# Mutating a nanobody against a SiaC family protein

The target is a bacterial SiaC family regulatory phosphoprotein domain-containing protein.

Target sequence: MDRLQLPQTERSPLVDFDFDRQQLRLEGESYPEDAAAFFGPLIAALDRYLERLRAEPPASALIVDLRLAYFNSSSAKAFMNIFQRLEAAARDGIEVRVNWHYQTDDETMMEFGEDFREDFQAARFELCVFD

Starting nanobody, numbered sequentially along the chain: QVQLVESGGGLVQPGGSLRLSCAASGFTISSYFMTWVRQAPGKGPEWIAVIFRRGGPNRTDSTKGRFTISRDNAKNTLYLQMTSLKPEDTALYYCAKSTISDRDDAYRGPGTQVTVSS

A model of the two together, with the target as the first chain:
């Protein structure tokens, strides 16, 4: 599948879905005016990709990195929709690792990560501090 | 046992505001992700927002969108504050108890109708 890259804008995150390398990345701030329009195509591409992985399971993990400085509630729901798909893929036997990156002094972002982590059972959800 | 009951819908003119409520019983809303969803006639469900178990996002989001999710844990009630309403916001609005697992739709209310028309 073709690599999906979107640059960061004022209101939307950088997106880098490198499907061939099994590395997916979201970074920056997220408060797009129309979250469904922004995230819908990304989630559709993720769905197609995960079906390919189910048909031909890889030996190595799918790595997903989120480094968010800010997000609004509609973006949070989009992240939850993405996480639901990743957890389902992990239940189907795909090795999935999700890294939630937060800055050392950003307790709020750490707490959001802890909240998401509590619902993961099959995929590995890791809180990753950085300076 | 688990019950969600929405209220606060109605007929409103374009540009108006409404506050929807979702009263929960049989479980504690702060123990789950809680979600607002809408469904317009002939369309699929559209997810609007989620509030985390620990609350938040802590940052106010009112300047970046027309709809704000909140809750009152003492009343076990979820809210959706809607502003600058448009005809395309006409839909059935319902709340749901959400997890990262499947089956979020099994724990939703019957909804409250919002109609935006002149």

Every structure and outcome here is a computed prediction, not a laboratory measurement.

Mutant 1. N58Q yields a binder predicted to grip the target about as firmly as the starting design. The binder's Asn58, in CDR2, rests against target Thr108, whereas the longer Gln58 meets target Phe112. Trading one neighbour for another brings no clear benefit, so the starting design remains the parent sequence, the best so far and the one that receives the next mutation.

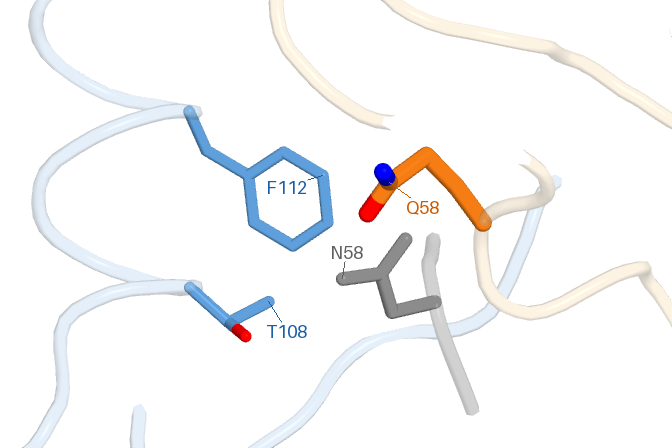
N58Q beside target Thr108 and Phe112, with the old side chain gray, the new one orange and target residues blue. The close-ups each come from a single predicted structure, whose polar contacts are dashed; only those that persist from model to model count as bonds in the text.

Mutant 2. For I100Q, the predicted strength of binding shrinks sharply. The binder's Ile100, in CDR3, nestles among target Phe83, Gln84, Glu87, Phe116, Asp119 and Phe120, and its backbone hydrogen-bonds to Asp119. With glutamine, the binder cannot be placed reliably. A polar amide probably suits this phenylalanine-rich patch poorly, and the parent sequence keeps isoleucine.

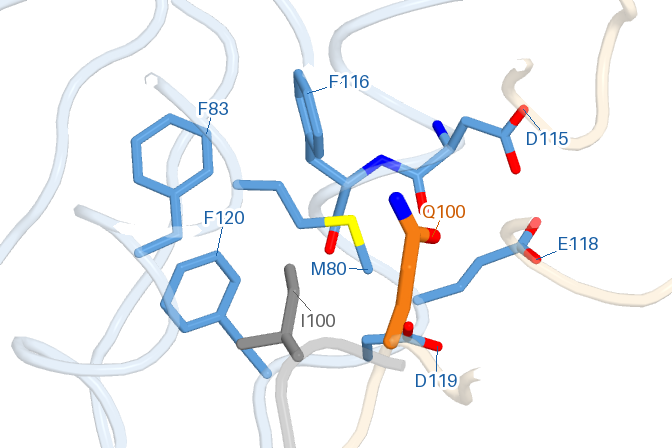
I100Q laid onto the parent's pose, with target Met80, Phe83, Phe116, Asp119 and Phe120 among the residues drawn.

Mutant 3. Computed affinity following R53S turns out much lower. In CDR2, the binder's Arg53 forms salt bridges with target Glu118 and Asp119, and both lies against and hydrogen-bonds to target Asp115. The mutant has no trustworthy bound structure and is set aside. Serine is presumably too short, and lacks the charge, to serve this acidic stretch of helix.

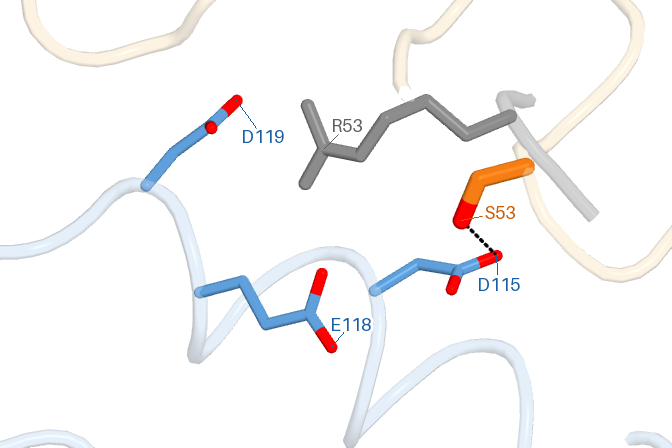
R53S with target Asp115, Glu118 and Asp119.

Mutant 4. As for R53Y, the binder ends up with far worse predicted binding, so arginine stays. Tyrosine offers bulk and a hydroxyl group, yet again no dependable complex emerges. This suggests that size cannot substitute for a positive charge facing the target's carboxylates.

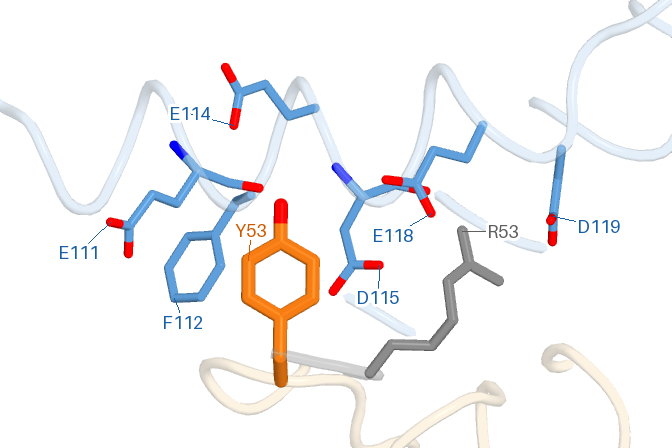
R53Y laid onto the parent's pose, near target Glu111, Phe112, Glu114, Asp115, Glu118 and Asp119.

Mutant 5. With R53L, the binder is expected to bind far less tightly. Its Leu53 still touches target Asp115 and keeps a backbone hydrogen bond to it, but the salt bridges to target Glu118 and Asp119 vanish and the binder shifts position. Small, aromatic and aliphatic replacements have now all been rejected, which points to the charge that each lacks.

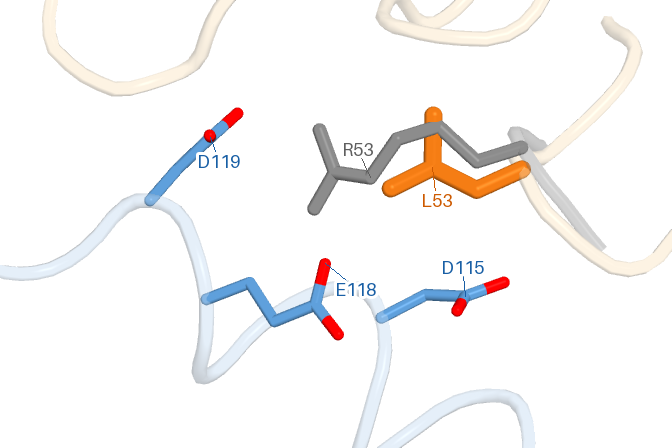
R53L with target Asp115, Glu118 and Asp119.

Mutant 6. Under F33L, modelled affinity moves downward. The binder's Phe33, in CDR1, sits against target Met80, Asp115 and Phe116, and leucine reaches the same residues. Elsewhere, binder Val50 and Arg54 lose packing against target Lys77 and Asp115, respectively. The broad aromatic ring may fill the space more completely, and it is retained.

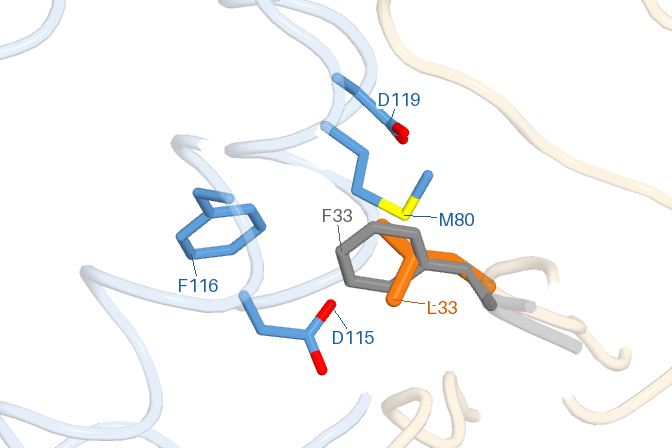
F33L with target Met80, Asp115, Phe116 and Asp119.

Mutant 7. S98L yields a binder predicted to hold the target less firmly than the parent sequence does. The binder's Ser98, in CDR3, only grazes target Met80, while leucine presses against both Lys77 and Met80. Other contacts come and go across the interface without clearly explaining the decline. The added bulk may disturb the loop, and the mutation is dropped.

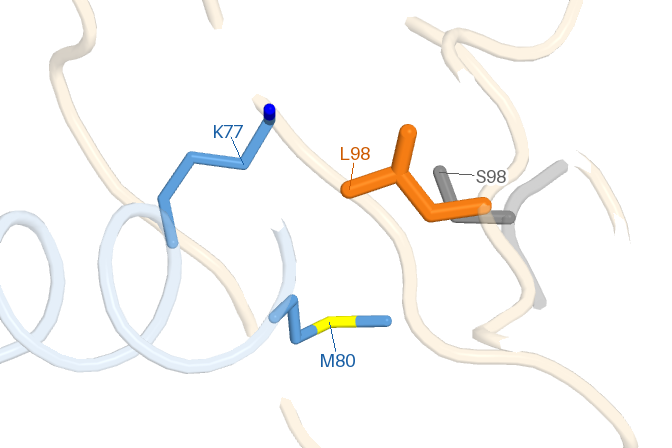
S98L with target Lys77 and Met80.

Mutant 8. For S98G, computed binding strength falls steeply, and no convincing bound arrangement is found. Losing a faint contact with target Met80 hardly accounts for this. Since both a larger and a smaller residue do worse, serine may help set the shape of CDR3, which flexible glycine would loosen. The binder keeps Ser98.

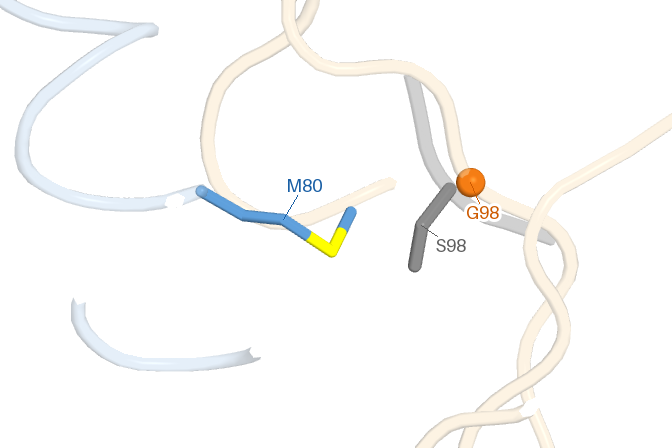
S98G with target Met80.

Mutant 9. Predicted affinity following I100H comes out far lower. The binder's His100 hydrogen-bonds to target Asp119 and still meets Phe83 and Phe120, but it gives up isoleucine's packing against target Gln84, Glu87 and Phe116. Together with the glutamine result, this implies that a polar group is a poor exchange for a snug hydrophobic fit. Isoleucine stays.

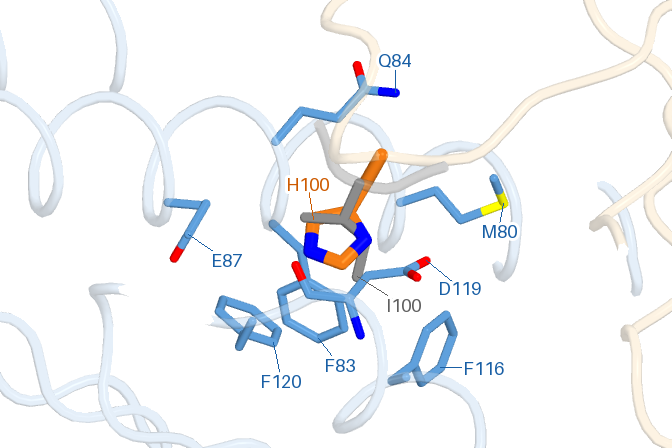
I100H with target Met80, Phe83, Gln84, Glu87, Phe116, Asp119 and Phe120.

Mutant 10. As for N58L, the binder ends up binding better in the prediction. Where its Asn58 touches target Thr108, Leu58 lies against target Phe71, Asn72, Ser73 and Phe112. The binder shifts, and its framework Trp47 gains a backbone hydrogen bond to target Ser73, while its Thr35 and Val50 leave target Lys77. Glutamine also reaches target Phe112 without benefit, so the gain plausibly comes from seating a nonpolar side chain against both phenylalanines. This mutant becomes the parent sequence.

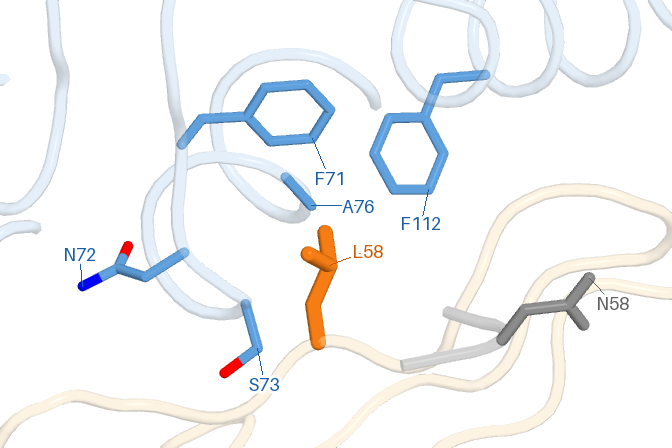
N58L, with the old binder laid onto the new pose, near target Phe71, Asn72, Ser73, Ala76 and Phe112.

Mutant 11. With T99R, the binder is expected to bind about as tightly as before. In CDR3, its Thr99 makes a backbone hydrogen bond to target Gln84, whereas Arg99 leans on target Asp119 without forming a salt bridge. A positive charge near an acid is evidently no guarantee of a gain, and the parent sequence stands.

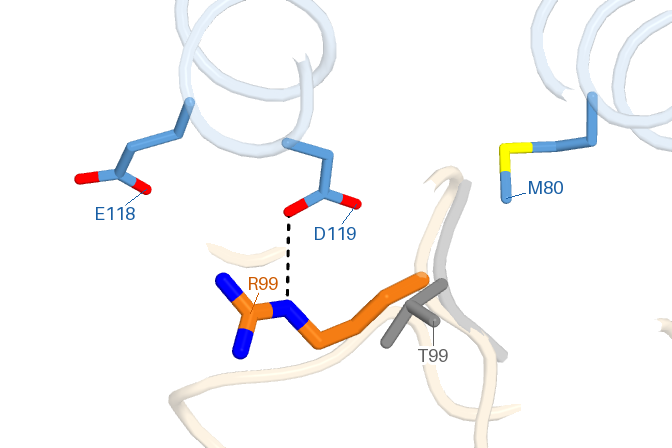
T99R with target Met80, Glu118 and Asp119.

Mutant 12. Under P57T, predicted affinity moves strongly upward. The binder's Pro57, in CDR2, has no consistent target contact in the current parent, and Thr57 merely brushes target Phe112, so direct contacts explain little. Elsewhere, binder Asp61 gains a hydrogen bond to target Asn72, and binder Arg53 swaps a salt bridge with target Asp115 for a backbone hydrogen bond. Removing proline's rigid ring may let the loop settle more comfortably. P57T joins N58L in the parent sequence.

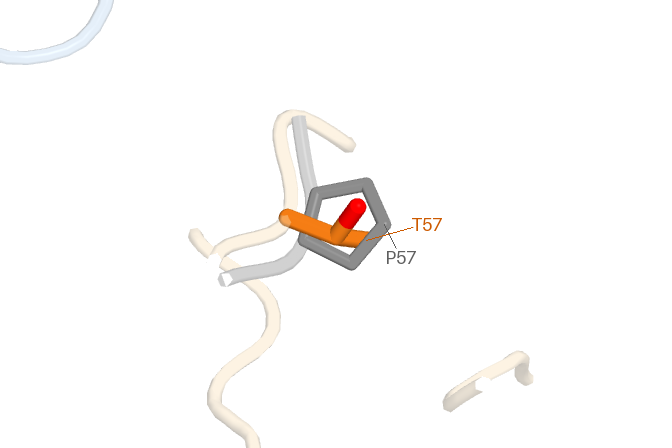
P57T, with no target residue near enough to be drawn.

Mutant 13. R103V yields a binder modelled to grip the target more firmly. The binder's Arg103, in CDR3, finds no lasting partner on the target, but Val103 tucks against Met80, Asn81 and Gln84 on a target helix. Binder Ile100 also picks up target Met80 and Phe116. A compact hydrophobic side chain seems to extend the neighbouring packing in a way that long, charged arginine does not. The mutation is carried forward.

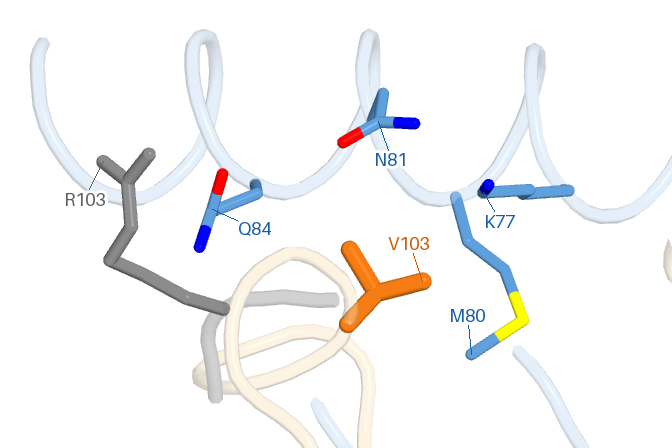
R103V with target Lys77, Met80, Asn81 and Gln84.

Mutant 14. For T99N, the predicted strength of binding holds about level. In this parent, the binder's Thr99 only skims target Met80 and Asp119, and asparagine does likewise. Given the similar outcome with arginine, this side chain appears to contribute little, and threonine is left in place.

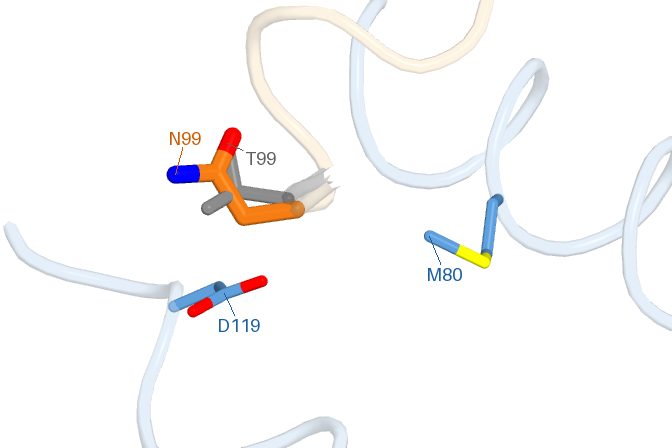
T99N with target Met80 and Asp119.

Mutant 15. Computed affinity following R59K is essentially unchanged. Both arginine and lysine at this CDR2 position form a backbone-to-backbone hydrogen bond with target Ser73. That bond uses no side-chain atoms and the charge is conserved, which probably explains the tolerance. The parent sequence keeps Arg59.

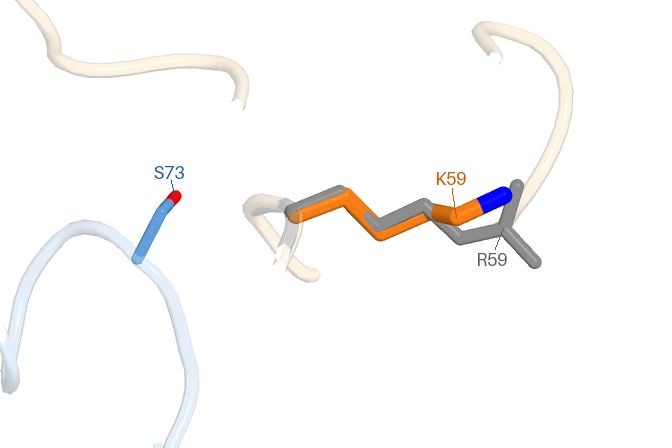
R59K with target Ser73.

Mutant 16. As for S101R, the binder is predicted to bind about as well as before. This CDR3 position keeps its backbone hydrogen bond to target Gln84. Arginine adds a hydrogen bond to the backbone of target Asp119, but also brings its positive charge close to target Arg91. The effects may cancel, and the mutation is not adopted.

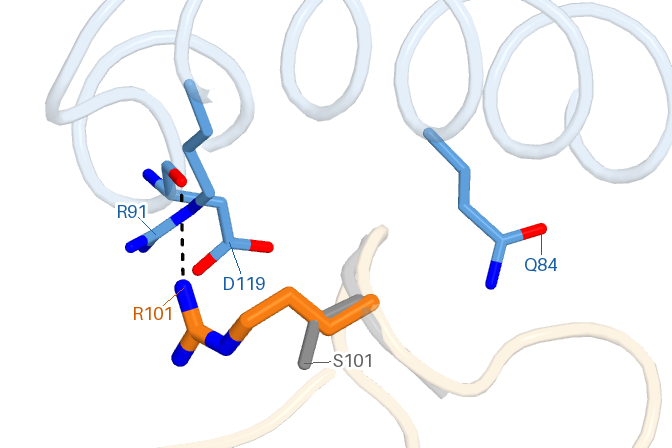
S101R with target Gln84, Arg91 and Asp119.

Mutant 17. With T57Y, the binder is expected to bind roughly as tightly as the parent sequence, which keeps threonine. Despite its size, the binder's Tyr57 makes only the same glancing contact with target Phe112. That such different residues fare alike supports the idea that the earlier gain here comes from removing proline.

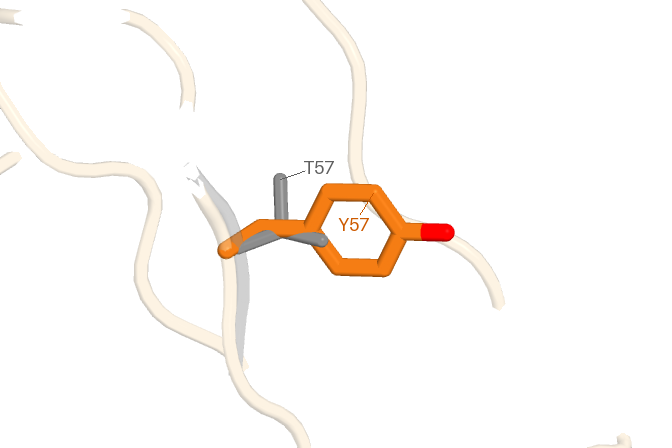
T57Y, with no target residue near enough to be drawn.

The best design overall is mutant 13, which carries P57T/N58L/R103V. It is predicted to bind far better than the starting nanobody, and its interface is modelled with confidence.

Final sequence: QVQLVESGGGLVQPGGSLRLSCAASGFTISSYFMTWVRQAPGKGPEWIAVIFRRGGTLRTDSTKGRFTISRDNAKNTLYLQMTSLKPEDTALYYCAKSTISDVDDAYRGPGTQVTVSS

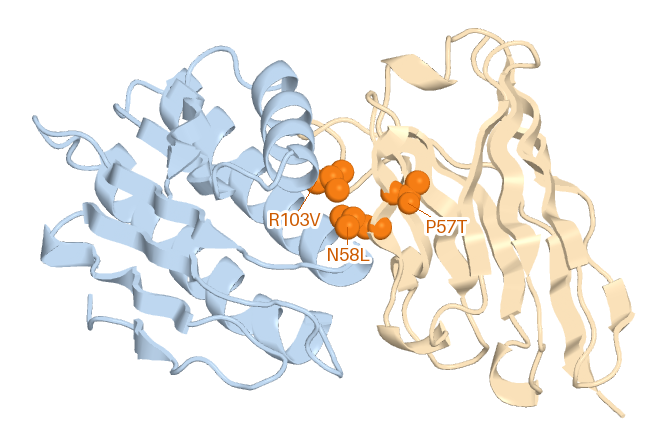
The whole final complex, with the target pale blue, the binder pale orange and the side chains of P57T/N58L/R103V as orange spheres.

The predictions favor a binder that answers the target's acidic helix with positive charge. Binder Arg53 pairs with target Glu118 and Asp119, and binder Arg54, though never varied, pairs with target Glu114, Asp115 and Glu118. They also favor well-fitted hydrophobic side chains: binder Ile100 against target Phe83, Phe116 and Phe120, binder Phe33 against target Met80 and Phe116, binder Leu58 against target Phe71 and Phe112, and binder Val103 beside target Met80.

On the binder, the choices to avoid are an uncharged residue at 53, a polar one at 100, leucine in place of the ring at 33, and proline at 57. Serine is preferred at 98 despite its slight contact, while positions 59, 99 and 101 accept the replacements tried with little change in predicted binding.